Mutations at a nanobody interface with the ribonuclease VapC

The surface that the nanobody covered on the bacterial ribonuclease VapC was mostly helical, with a patch of hydrophobic side chains, charged residues around it and a loop along one edge. All structures and binding outcomes here were computed, not measured.

Target sequence: MILLDTNVLSALMRDTPDPAVVEWLDNQPAESIWTTSVTVFEIRIGIELLTPSRRRKRLDEIFSQLLDEDLDGRVQSFDLTAALAAGTIAATQQRIGRAVEIRDVQIAGIAASRHATLATRNTRHFDESGVDLVNPWD

Starting nanobody: QLQLVESGGGLVQAGGSMRLSCAASGSIDNKAMGWHRQAPGKQRELVAAIFLEATYYDDSVKGRFTISRDNTKNTVYLQMNSLKVEDTAVYYCARLKIITFGPRYWGQGTQVTVSS

Co-folded model of the target and the binder:
Amino acid sequence: MILLDTNVLSALMRDTPDPAVVEWLDNQPAESIWTTSVTVFEIRIGIELLTPSRRRKRLDEIFSQLLDEDLDGRVQSFDLTAALAAGTIAATQQRIGRAVEIRDVQIAGIAASRHATLATRNTRHFDESGVDLVNPWD
Amino acid sequence: QLQLVESGGGLVQAGGSMRLSCAASGSIDNKAMGWHRQAPGKQRELVAAIFLEATYYDDSVKGRFTISRDNTKNTVYLQMNSLKVEDTAVYYCARLKIITFGPRYWGQGTQVTVSS
């Protein structure tokens, strides 16, 4: 199981999808590719804040197709087991003096509770989380 | 699911040109569309794809084939130039996944035969 974080999924929503991400995905089993409900939430906010336009409508249609057709609805929820794991990660990071970003900790909690790999460009955001990381741009 | 109807196939001499058309039953706006082909005894292969401003071509057809679309007519085109005998196949219009260009579904196909 591989979870795409927000920056990876957003890179696929560009007018020309990011070639590094597309190439990396071509080498993965399609059934292993998921995202999180936290990423869905973040992208929904970004689309809702756009002024009504052809670009906003296009992004909304692409996002719906991505979730329903390319990912076949493979979205991991921020559920009880993820929340317990996120709380542990957040507390550990705070004790060692790291700044805690709530959405990053929630995504890390989902990944930890599912024993999943997190695909992200910002691997430093998840240092010391104990989550397996991959950067599709490397 | 869109209904996809291919047309424009037939017999052509090597070095010739042909244009395939694919009429969709509804909007192709913001959808990934493409063409696959299946030569006798071979697996179906992606020939060309188009999504927004991005295009893809198989190495065997680069510089000879051009994919295009008219969203107002819900139509996808494949312009085929400098045709070779090796281009002989059934050509299928396809709706594609937007990430991998993997096929979602396709039409019934149109035969292209290139004679020497």
């Amino acid at each position: 199981m591989i979870l795409l974080d927000t920056n990876v999924l957003s890179a696929l929503m560009r007018d020309t999808p990011d070639p590094a991400v597309v190439e990396w995905l071509d080498n993965q089993p399609a059934e292993s590719i998921w995202t999180t409900s936290v990423t869905v939430f973040e992208i929904r906010i970004g689309i809702e804040l756009l002024t009504p336009s052809r670009r906003r409508k296009r992004l909304d249609e692409i996002f719906s197709q991505l979730l329903d057709e390319d990912l076949d609805g493979r979205v991991q929820s921020f559920d009880l087991t993820a929340a317990l794991a996120a709380g542990t990660i957040a507390a550990t990071q705070q004790r060692i003096g790291r700044a805690v970003e709530i959405r990053d900790v929630q995504i890390a909690g989902i990944a930890a509770s599912r024993h999943a790999t997190l695909a992200t460009r910002n691997t430093r955001h998840f240092d010391e989380s104990g989550v397996d990381l991959v950067n599709p741009w490397d | 699911q869109l209904q996809l109807v291919e047309s424009g196939g037939g017999l052509v001499q090597a070095g010739g040109s042909m244009r395939l058309s694919c009429a969709a039953s509804g909007s192709i706006d913001n959808k990934a569309m493409g063409w696959h082909r299946q030569a006798p005894g071979k697996q179906r292969e992606l020939v060309a794809a188009i999504f927004l401003e991005a295009t893809y071509y198989d190495d065997s057809v680069k510089g000879r084939f051009t994919i295009s679309r008219d969203n107002t007519k819900n139509t996808v085109y494949l312009q085929m130039n400098s045709l070779k005998v090796e281009d002989t196949a059934v050509y299928y219009c396809a709706r594609l996944k937007i990430i991998t260009f993997g096929p979602r579904y396709w039409g019934q196909g149109t035969q292209v035969t290139v004679s020497s």

Numbering runs sequentially along each chain, not by an antibody scheme. Each step mutated the baseline, meaning the best nanobody up to that point.

Step 1 was D to E at position 29 in CDR1, where the aspartate only grazed target E61. The mutation tightened predicted binding and joined the baseline. The glutamate formed a salt bridge with target R54, probably brought within reach by its extra methylene.

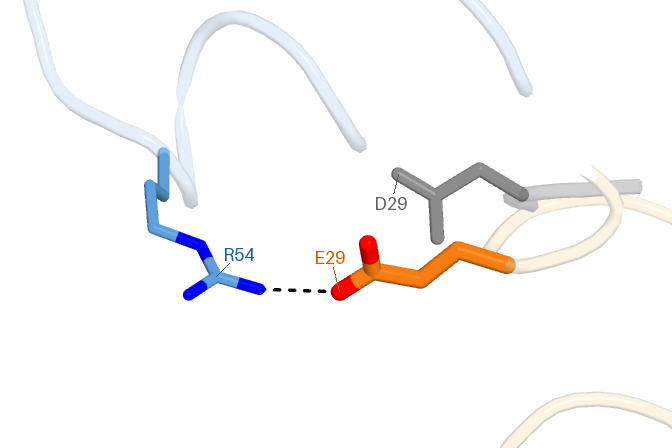
D to E at position 29 beside target R54, with the old side chain gray, the new one orange and the target blue. Throughout, dashed lines are the polar contacts of just the one model drawn; some don't hold up in repeat predictions, and the text doesn't count them.

Step 2 was R to S at position 104 in CDR3, where the arginine lay against target E69. With this change, the nanobody was expected to bind worse, so arginine stayed. Serine hydrogen-bonded to E69, but binder R95 lost its salt bridge to that glutamate, which may have outweighed the new bond.

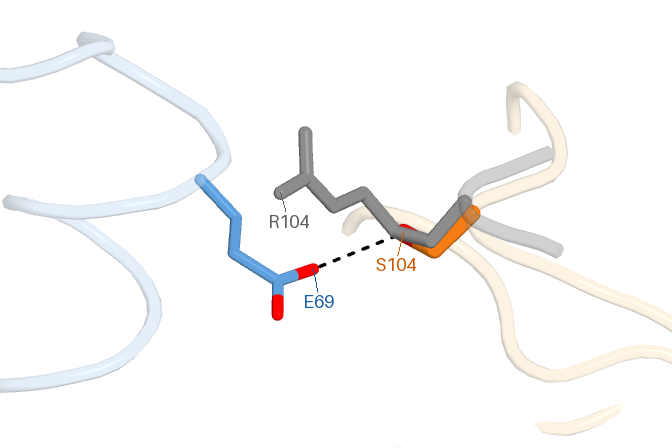
R to S at position 104, with target E69.

Step 3 combined I to V at position 99 with R to S at position 104. Binder I99 nestled among target L12, L25, L66 and D70, its backbone hydrogen-bonded to D70, while R104 touched target E69. Per the model, the pair probably lowered affinity sharply, and it was dropped. No reliable pose emerged. Valine may have underfilled the leucine patch, but it was not tested alone.

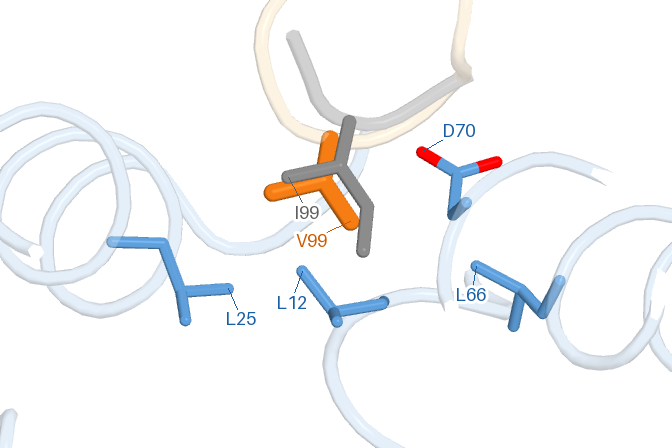
I to V at position 99, with target L12, L25, L66 and D70.

Step 4 was R to Q at position 104, again replacing the arginine against target E69. Predicted binding came out far worse than the baseline, which stood. The variant could not be placed with confidence, so contacts offered no explanation.

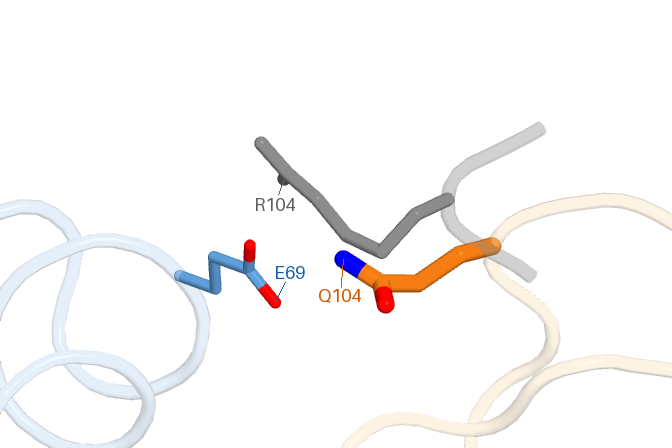
R to Q at position 104, with target E69.

Step 5 was F to R at position 101 in CDR3, where the phenylalanine had no consistent partner. The mutation likely made a much tighter binder, by the model's estimate, and was carried forward. The arginine formed a salt bridge with target D26, apparently putting an idle position to work. CDR2 also gained contacts with target T16 and P17, while binder I98 lost touch with target I62.

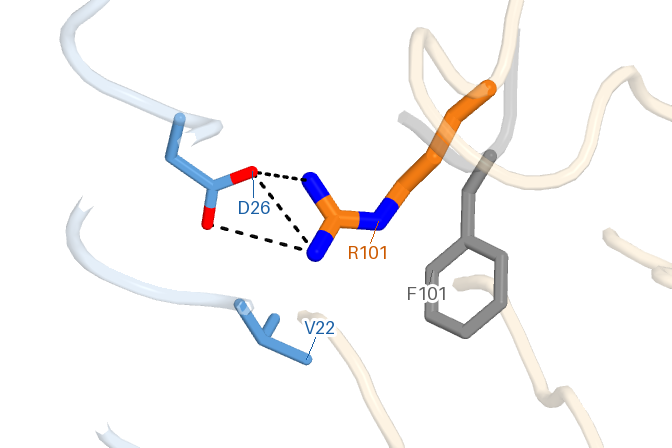
F to R at position 101, with target V22 and D26.

Step 6 paired E to N at position 53 in CDR2 with I to N at position 98 in CDR3. Binder E53 touched and hydrogen-bonded to target D15 and T16, while I98 rested on target Q65 and L66, its backbone bonded to D70. Built into the baseline, the mutations greatly loosened predicted binding and were discarded. The pose was uncertain. A polar amide may have suited L66 poorly, though neither mutation was isolated.

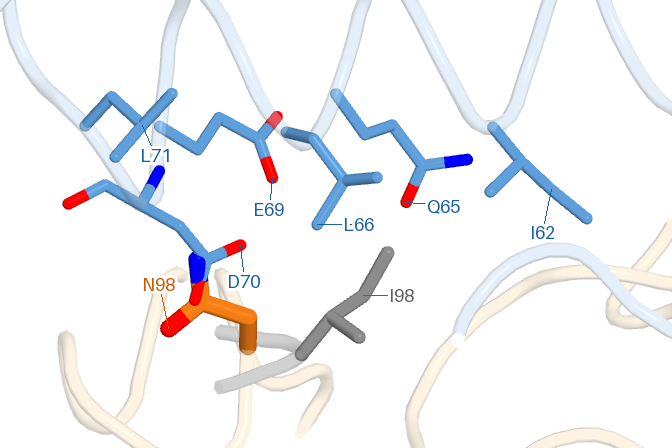
I to N at position 98, overlaid on the earlier pose, with target Q65, L66 and D70.

Step 7 made two CDR2 mutations, L to S at position 52 and A to V at position 54. The leucine touched target D15, P17 and I62, and the alanine touched P17. With both made, the nanobody was expected to bind worse, and neither was kept. Valine still met P17, but serine traded the leucine's packing for a hydrogen bond to the D15 backbone, and binder E53 stopped packing against the loop. The lost packing plausibly explained the decline.

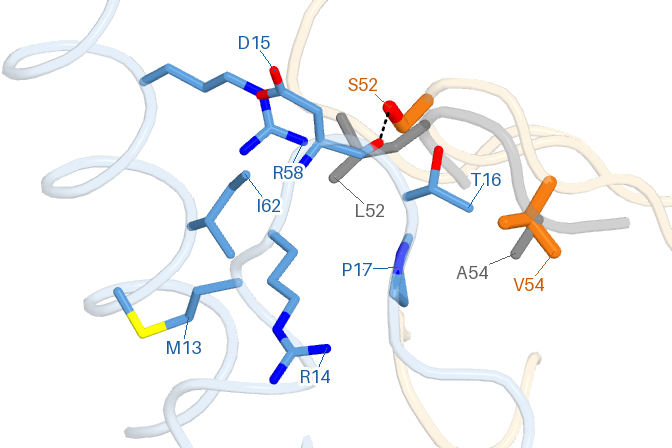
L to S at position 52 and A to V at position 54, with target D15, P17 and I62.

Step 8 was R to W at position 101, replacing the arginine paired with target D26. According to the model, this probably cut affinity severely, so the baseline held. Tryptophan found no stable contact, and a new hydrogen bond from binder R104 to the backbone of target E69 apparently could not make up for the salt bridge.

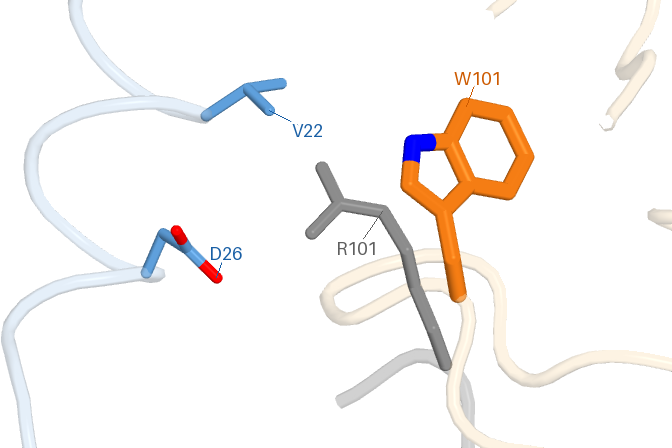
R to W at position 101, with target V22 and D26.

Step 9 replaced the same partner of target D26, with R to L at position 101. Against the baseline, computed binding was far worse, and arginine remained. Leucine made no lasting contact, and CDR2 lost contacts with target T16 and P17. Phenylalanine, tryptophan and leucine all trailed arginine, suggesting that charge mattered here more than hydrophobic bulk.

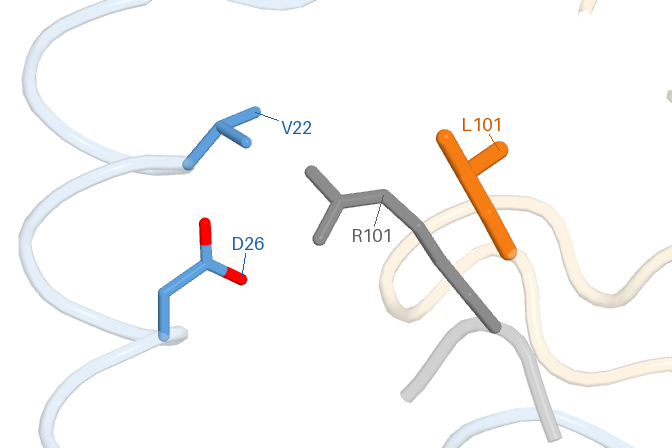
R to L at position 101, with target V22 and D26.

Step 10 was T to Y at position 100 in CDR3, where the threonine sat against target A30. The prediction was a likely looser binder, and threonine stayed. Tyrosine touched target L25, D26 and A30 and hydrogen-bonded to the backbones of L25 and Q28. Those gains did not explain the result, although binder E53 now lay near the like charge of target D15.

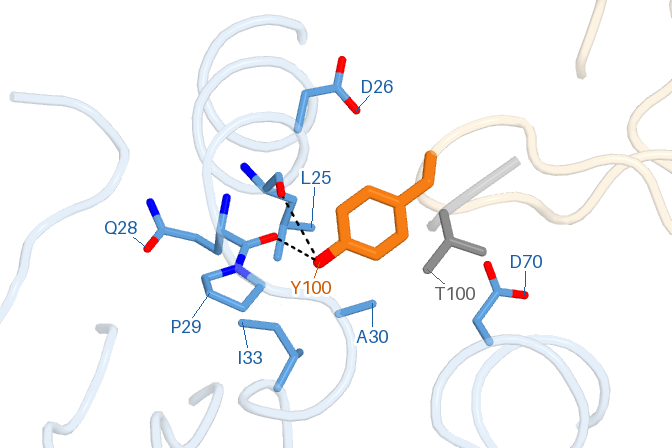
T to Y at position 100, with target L25, D26, Q28 and A30.

Step 11 combined F to Y at position 51 with E to G at position 53. The phenylalanine packed against target P17 and I62, and the glutamate engaged target D15 and T16. Introduced into the baseline, the pair weakened modelled binding greatly and was set aside. Tyrosine hydrogen-bonded to the backbone of target L12 but left I62, and glycine kept only the backbone bond to D15. Binder I99 exchanged target L12 for I33 and L71, so disturbed hydrophobic packing may have contributed, with either mutation responsible.

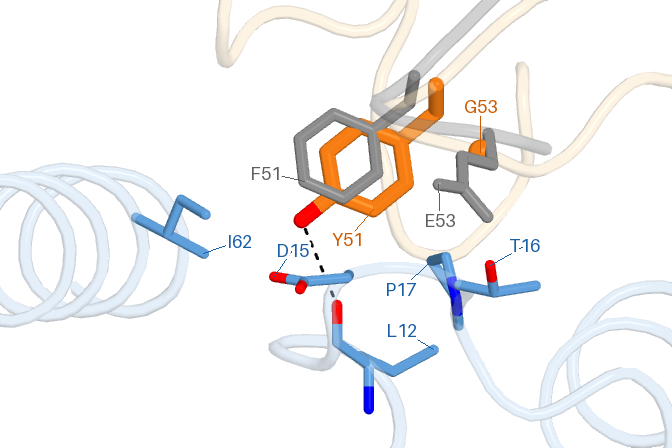
F to Y at position 51 and E to G at position 53, with target L12, D15, T16, P17 and I62.

Step 12 was A to S at position 54, where the alanine touched target P17. With serine there, the nanobody was expected to bind about equally well, and the baseline kept alanine. The P17 contact persisted, and the hydroxyl seemed to add nothing.

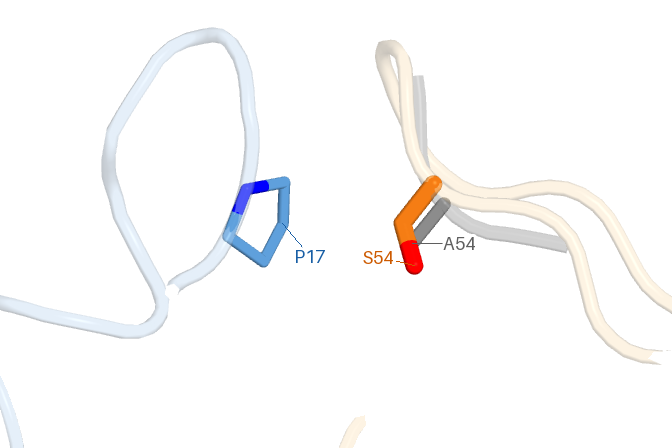
A to S at position 54, with target P17.

Step 13 was R to Q at position 95 in CDR3, whose arginine hydrogen-bonded to target Q65 and formed a salt bridge with E69. Per the model, affinity probably fell steeply, so arginine was retained. Glutamine only brushed both partners, presumably lacking the reach and charge to hold them.

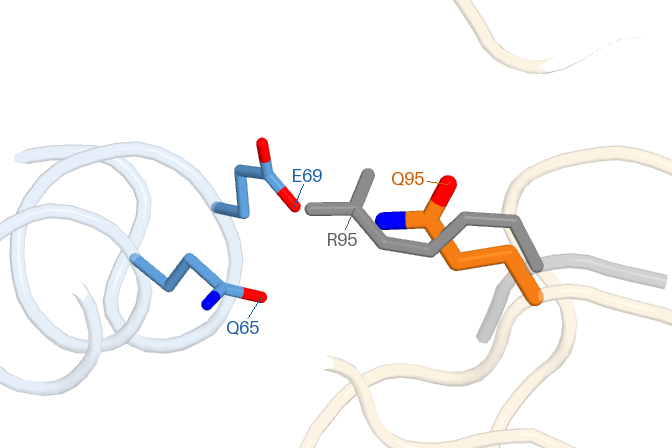
R to Q at position 95, with target Q65 and E69.

Step 14 paired N to I at position 30 with I to V at position 98. Binder N30 touched target R58 and hydrogen-bonded to E61, while I98 lay on target Q65 and L66. Predicted binding was far worse than the baseline, and both were rejected. Their backbone hydrogen bonds survived, but the new isoleucine merely packed against target E61 and I62, and valine touched L66 and D70 without Q65. Binder F51 and I99 also lost target I62 and L12, respectively. Any of these losses could have contributed.

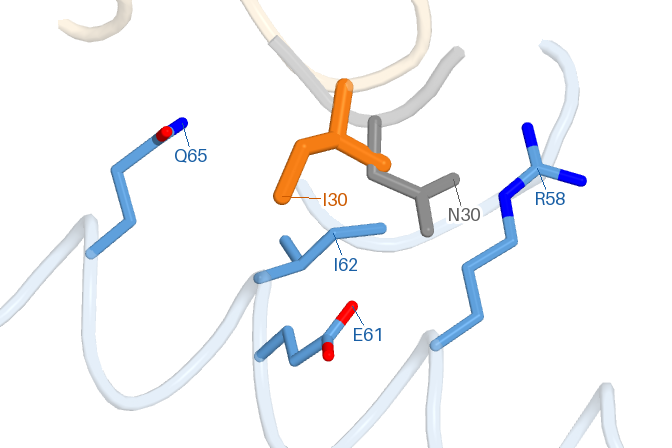
N to I at position 30, with target R58, E61, I62 and Q65.

Step 15 combined E to A at position 53 with R to L at position 104. The glutamate lay against target D15 and T16, and the arginine by now had a salt bridge to target E69. In the model, the pair likely made a tighter binder, and it became the baseline. Alanine kept the D15 backbone bond and T16 contact, and leucine still packed against E69. Removing an acid beside D15 may have eased repulsion, but the credit could not be divided.

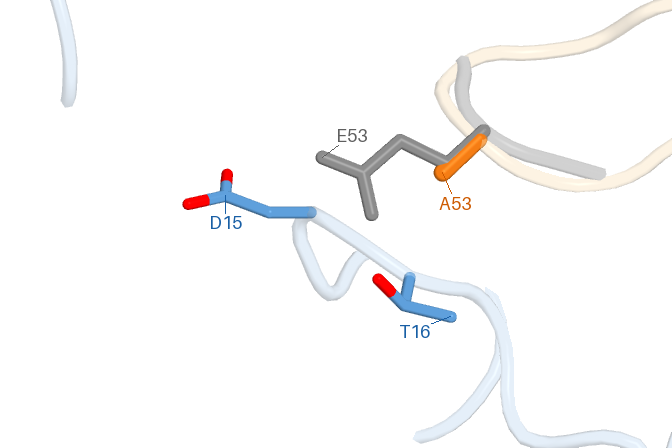
E to A at position 53, with target D15 and T16.

Step 16 was I to V at position 98 alone, where the isoleucine rested on target Q65 and L66. Engineered into the baseline, it loosened predicted binding and was not kept. Valine retained L66 and the backbone bond to target D70 but lost Q65, probably for want of a methyl group.

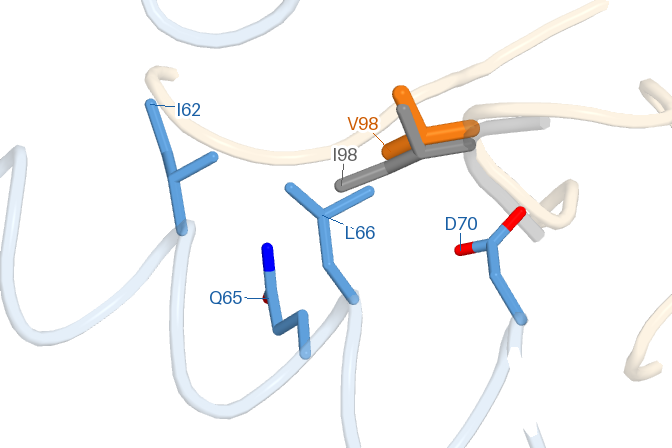
I to V at position 98, with target I62, Q65, L66 and D70.

The best design came from step 15, carried E29, A53, R101 and L104, and was predicted to bind far better than the start, with a confidently modelled interface.

Its sequence: QLQLVESGGGLVQAGGSMRLSCAASGSIENKAMGWHRQAPGKQRELVAAIFLAATYYDDSVKGRFTISRDNTKNTVYLQMNSLKVEDTAVYYCARLKIITRGPLYWGQGTQVTVSS

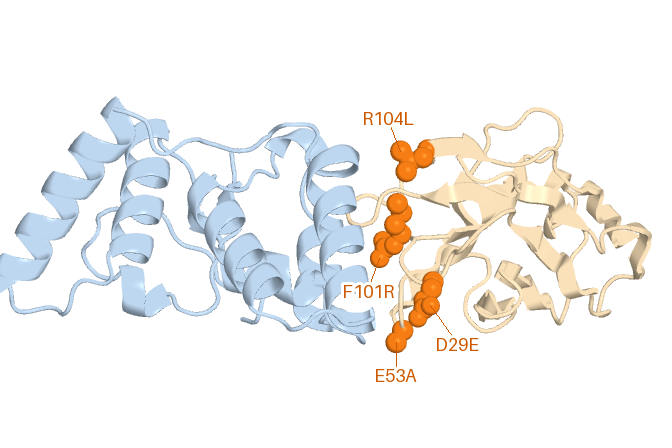
The final complex, with the target pale blue, the binder pale orange and side chains that differ from the start as orange spheres.

For this surface, the predictions favored arginines at binder positions 95 and 101, facing target E69 and D26, and a glutamate at 29 reaching target R54. They favored isoleucines at 98 and 99, covering the leucine patch with their backbones bonded to target D70. Paired mutations suggested, less firmly, keeping a hydrogen-bonding side chain at 30 and hydrophobic ones at 51 and 52. Alanine or serine served at 54, and alanine at 53 did well together with leucine at 104. The changes to avoid were neutral residues at 95 or 101, trimmed hydrophobic side chains, serine or glutamine at 104, and tyrosine at 100, where extra contacts did not bring better predicted binding.